Interviewer: What surface does this 68-residue minibinder cover on the PhnB-like domain-containing protein from Lithohypha guttulata?

The target is: MSTPPSKTNDKICPCLWFDNNAEEAVTFYVNLFNSSPRASSMPSSSIQQTTHMPNETSSESGPVISIFFNLGDQKYMALNGGPTFKFTPAVSLMVMCTDQEEIDHFWDGIAGGVADREMNCGWVTDQYGLSWQIVPQYIRDLVEQETDRNKYNKLSAWMMKTMPKKLVIEDMVTAVEF

The starting binder is: SIIKKVEKLARKTYRKHQKAKAKWMDLEKMDPDDEDVKRQLEETAGRIQSLMSIVVLLQLLLVELYNQ

Computed backbone of the complex, before any changes:
Amino acid sequence: MSTPPSKTNDKICPCLWFDNNAEEAVTFYVNLFNSSPRASSMPSSSIQQTTHMPNETSSESGPVISIFFNLGDQKYMALNGGPTFKFTPAVSLMVMCTDQEEIDHFWDGIAGGVADREMNCGWVTDQYGLSWQIVPQYIRDLVEQETDRNKYNKLSAWMMKTMPKKLVIEDMVTAVEF
Amino acid sequence: SIIKKVEKLARKTYRKHQKAKAKWMDLEKMDPDDEDVKRQLEETAGRIQSLMSIVVLLQLLLVELYNQ
Repeated sequence: MSTPPSKTNDKICPCLWFDNNAEEAVTFYVNLFNSSPRASSMPSSSIQQTTHMPNETSSESGPVISIFFNLGDQKYMALNGGPTFKFTPAVSLMVMCTDQEEIDHFWDGIAGGVADREMNCGWVTDQYGLSWQIVPQYIRDLVEQETDRNKYNKLSAWMMKTMPKKLVIEDMVTAVEF
Repeated sequence: SIIKKVEKLARKTYRKHQKAKAKWMDLEKMDPDDEDVKRQLEETAGRIQSLMSIVVLLQLLLVELYNQ
């Protein structure tokens, strides 16, 4: 087994623009990922570095400017840039889940019981306005590896007809197999 | 020292960012159909983005300098 270059995970580093609450948001994301029922199958999520504006009399007491962190094996940066830019659904973070317990964990954690955050087909928006897609790995496997286009067509038709919100693997399997 | 010079530049740049942010917030409350307001909003947003990018780059340089 070859050792992956450490720089592969750093070639693209998504940078998330927050108004002034990046610390709160990043703490929420790190805790959410570390409390996943499948957390042990990925590297621990953590804050790697928090940068502060240098203080004239102290090196560590200025406002938080940026935060470097990881969610599993993907690195991110968050910054406190002010209210000028807002997240839109045009960019979303897709979480590939192995089972229903993991889907429920991320969906329920991100939506926080707020119906307006729950969108169609696995889309959910968090309290900071960032868009997520909580999807079973089954969909990726079907799209990328399945040679039986009939299953793909059945799943696509079912999704269009039912427009589910949280994805339920048993419902999707039923749609494909029956 | 070079570290102190970079820290001072980062603070100065951040103060400019805060001023640009305040200007943007004032403009955002004005008439959205005024062409001068539209122009200033675009210019100020671009300035905010540039200033924040510079602050981030200076902080990355500081991280490197502190680790020497």

Designer: Its two helices cover strands bearing the target's Trp17, Ile65, Phe68 and Leu79, and loops bearing Met53, Pro54 and Gly81 through Phe85. All structures and binding effects here are computed from models, not measured.

Interviewer: What is predicted for binding with R11Y+Y14R?

Designer: Decline. Binder Arg11 and Tyr14 lie against the target's Met53, with Tyr14 also reaching Pro63 and Ile65. A charge may suit that nonpolar patch poorly, but this candidate cannot be placed reliably.

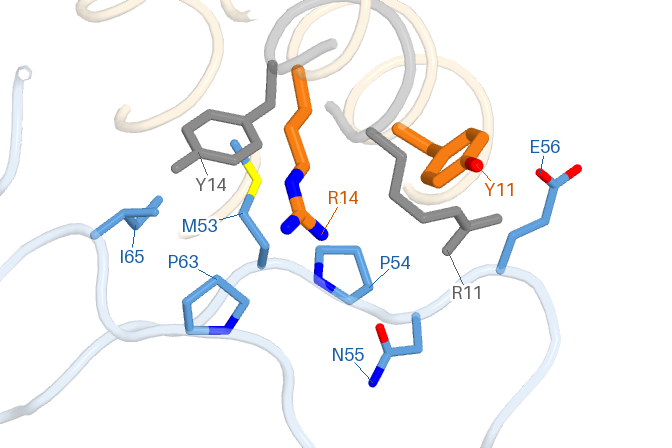
R11Y+Y14R near target Met53, Pro54 and Ile65, with old side chains gray, new ones orange and target residues blue. Dashes in these pictures mark polar contacts in a single prediction; only those that persist from model to model count as bonds in the text.

Interviewer: Which should bind more tightly, K4E+L60Q or the running best?

Designer: The candidate, by prediction, so both mutations carry forward. Binder position 4 makes no steady contact either way, and Gln60 meets target Phe68 as leucine did. The contacts don't explain the gain.

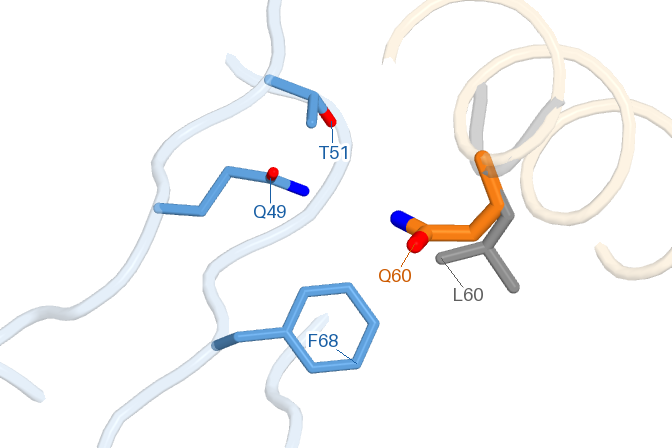
L60Q beside target Gln49, Thr51 and Phe68.

Interviewer: True or false: I48W+Q49L weakens predicted binding.

Designer: True, greatly. Binder Ile48 rests on target Trp17, and binder Gln49 on target Phe85. Tryptophan may be too bulky here, though there is no trustworthy new pose to check.

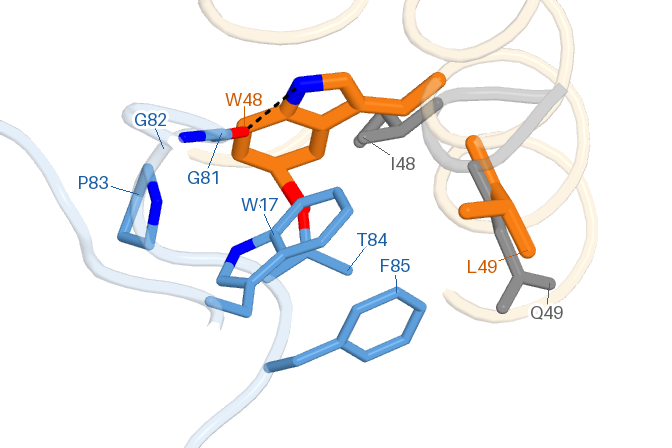
I48W+Q49L near target Trp17, Thr84 and Phe85.

Interviewer: Would E7Q+W24R make a stronger or weaker binder?

Designer: Far weaker, the prediction says, with no dependable placement. Binder Glu7 touches target Pro54, while binder Trp24 covers target Pro83 and Thr84. Aromatic rings stack well on proline, so losing that face may hurt.

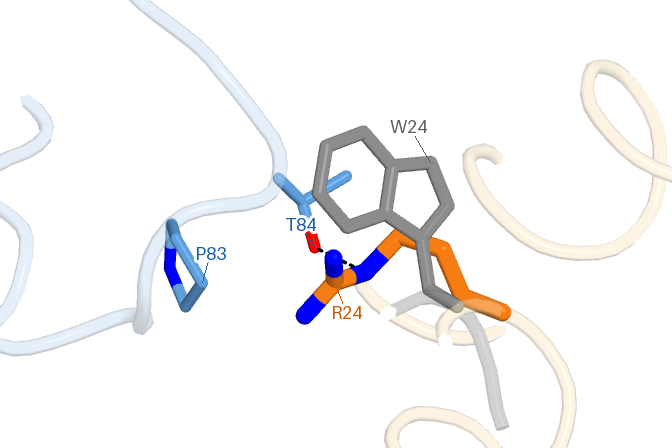
W24R beside target Pro83 and Thr84.

Interviewer: Sum up the expected effect of H17S+W24N.

Designer: A steep decline, with the pose uncertain. The binder again loses Trp24, and serine may be too short to keep His17's hydrogen bond to the backbone of target Gly81. Either could be responsible.

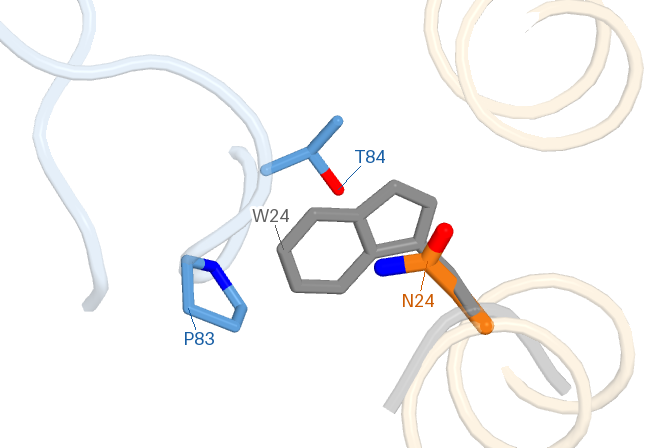
W24N, laid onto the earlier design's pose, beside target Pro83 and Thr84.

Interviewer: Which holds the target better, R11Q+L62M or the running best?

Designer: Neither; they are predicted to be equivalent, so the running best stays. Binder Gln11 keeps arginine's contact with target Met53, and position 62 loses only a glancing touch on target Pro54.

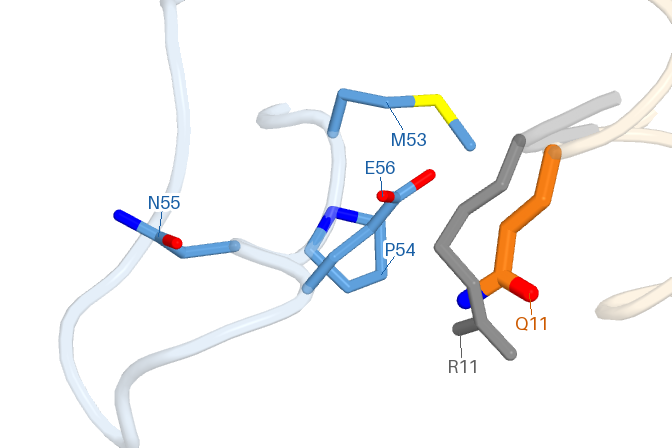
R11Q beside target Met53, Pro54 and Glu56.

Interviewer: True or false: with R11G+A45V, the binder falls behind the running best.

Designer: True, it is expected to bind less well, and its placement is unclear. Glycine removes the side chain touching target Met53 and may loosen the helix. Valine might also crowd target Phe85, where alanine fits.

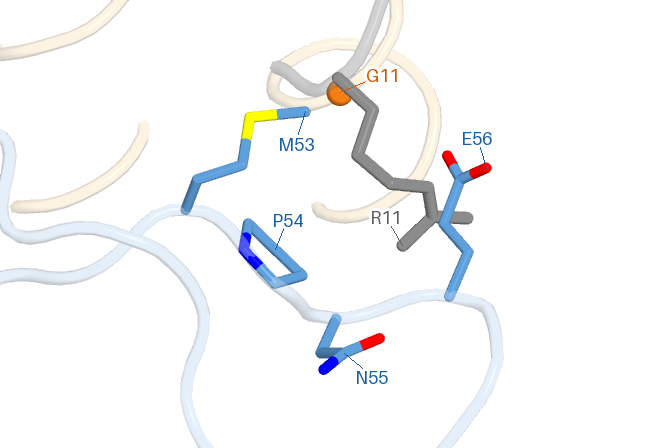
R11G beside target Met53, Pro54 and Glu56.

Interviewer: With R11Q+Q59I, would you expect stronger or weaker binding?

Designer: Comparable, as modelled, so neither mutation is kept. Binder Gln11 gains a hydrogen bond to the backbone of target Pro54. Binder Ile59 trades glutamine's bond to the target's His52 backbone for packing against Thr51 and Met53. These changes may cancel.

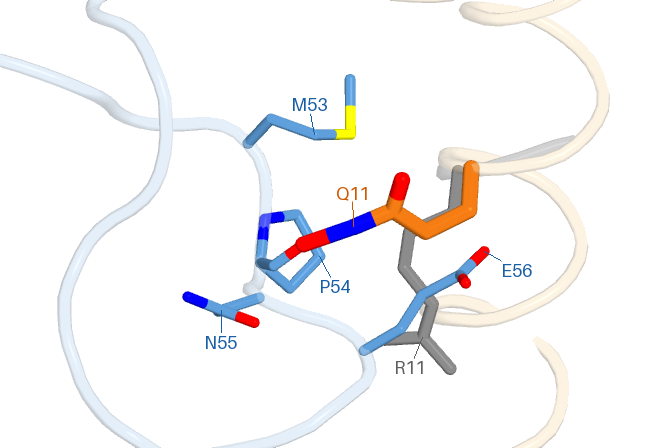
R11Q with the target loop from Met53 to Glu56.

Interviewer: Briefly, what is the binding forecast for M25F+I48S?

Designer: A large decline, without a credible pose. Binder Met25 touches target Pro83, and binder Ile48 touches target Trp17. Small, polar serine probably covers that ring poorly, though phenylalanine could also contribute.

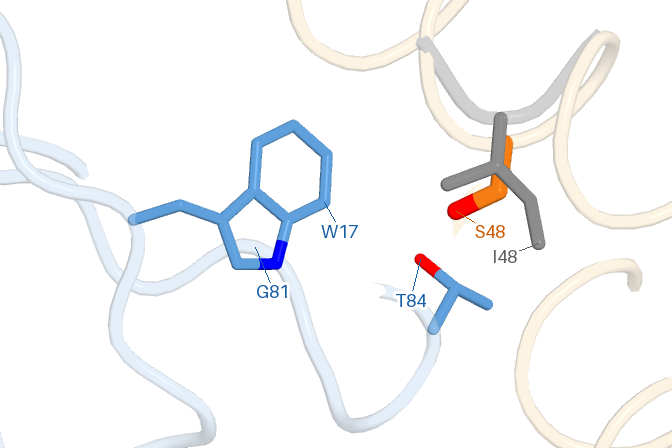
I48S near target Trp17, Gly81 and Thr84.

Interviewer: Compare H17Y+M52F with the running best: which binds more tightly?

Designer: The candidate is predicted to, and becomes the running best. Binder Tyr17 keeps the hydrogen bond to target Gly81. Binder Phe52 retains methionine's contacts with target Trp17 and Leu79 and adds Ile65, Asn80 and Gly81. Its ring plausibly fills this largely nonpolar patch better.

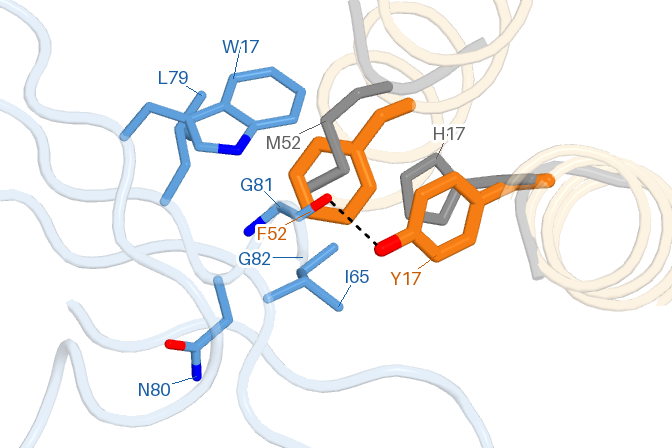
H17Y+M52F among target Trp17, Ile65, Leu79 and Gly81.

Interviewer: True or false: A45W+F52M costs predicted affinity.

Designer: True, a great deal, and no reliable pose emerges. Methionine gives up the binder's broadly packed Phe52 ring, while tryptophan at 45 may collide with target Phe85.

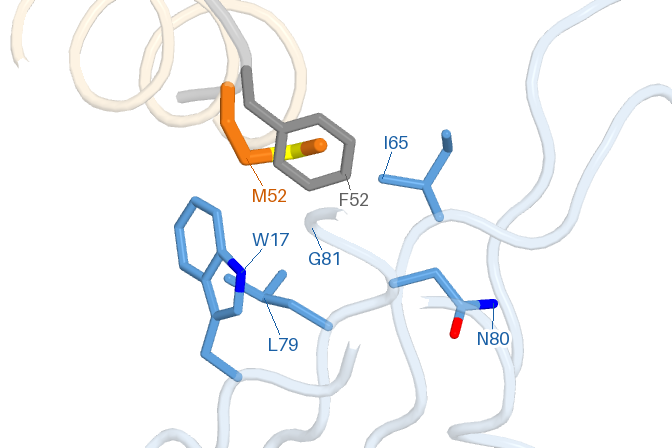
F52M among target Trp17, Ile65 and Leu79.

Interviewer: Would you call Q49H+Q59T stronger or weaker?

Designer: Stronger in the prediction, so both carry forward. Binder His49 keeps glutamine's contact with target Phe85, perhaps benefiting from ring against ring. Binder Thr59 gives up contacts with target His52, Pro54 and Ile65, hydrogen bond included, and settles against Met53. Binder Tyr14 and Val55 now reach target Ile65, so better packing may compensate.

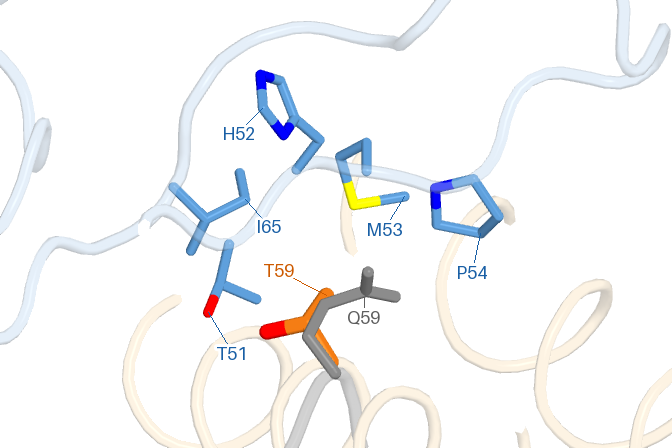
Q59T near target His52, Met53 and Ile65.

Interviewer: A verdict on the computed effect of A10H+L62E?

Designer: Decline. Binder Ala10 and Leu62 both lie against target Pro54. Histidine meets target Met53 instead, and glutamate only grazes the proline. A new salt bridge from binder Arg15 to target Glu56 apparently cannot replace that nonpolar cover.

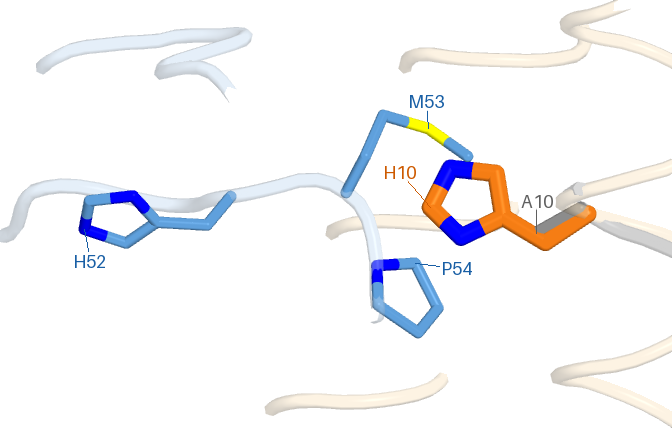
A10H beside target His52, Met53 and Pro54.

Interviewer: Which is the tighter binder, Y17A+H49V or the running best?

Designer: The running best, by a wide predicted margin. Binder Val49 still touches target Phe85, but Ala17 loses the bond to target Gly81. Binder Phe52 also loses target Ile65, Leu79 and Asn80, suggesting that the mutated positions help seat it.

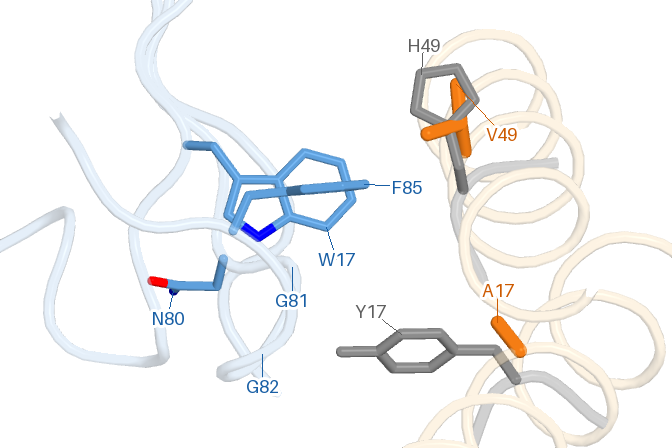
Y17A+H49V near target Trp17, Gly81 and Phe85.

Interviewer: True or false: Y17Q+Q60W binds less well than the running best.

Designer: True, as predicted. Binder Gln17 preserves the bond to target Gly81, and binder Trp60 rests on target Phe68, which glutamine only brushed. The contacts leave this decline unexplained.

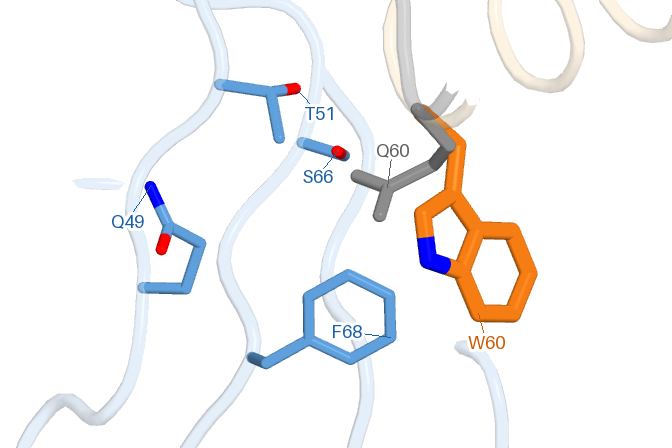
Q60W beside target Gln49, Thr51 and Phe68.

Interviewer: Which design comes out best overall?

Designer: The one carrying K4E+H17Y+Q49H+M52F+Q59T+L60Q. It has a confidently modelled interface and is predicted to bind far better than the start.

Its sequence is: SIIEKVEKLARKTYRKYQKAKAKWMDLEKMDPDDEDVKRQLEETAGRIHSLFSIVVLLTQLLVELYNQ

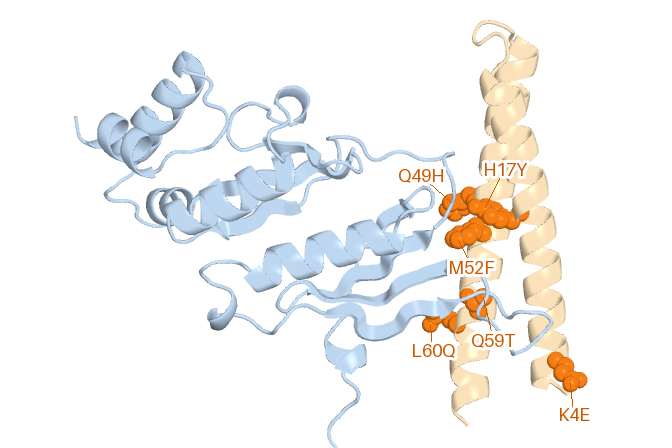
The final complex, with the target pale blue, the binder pale orange and side chains that differ from the start as orange spheres.

Interviewer: What does this target want from a binder?

Designer: Mutations come in pairs here, so individual preferences are inferences. The predictions favor a nonpolar center, with binder Phe52 and Ile48 against target Trp17, and binder Tyr17 bonding to the backbone of target Gly81. Around that, they favor rings: binder Tyr14 on target Met53 and Ile65, Trp24 on target Pro83, and His49 on target Phe85. They also favor a small binder Ala45, Thr59 against target Met53, and nonpolar Ala10 and Leu62 around target Pro54. Binder position 11 accepts arginine or glutamine.

In the binder, they argue against glycine at 11, charge at 14 or 62, removing the rings at 17 or 24, adding bulk at 45, and making 48 either much larger or small and polar.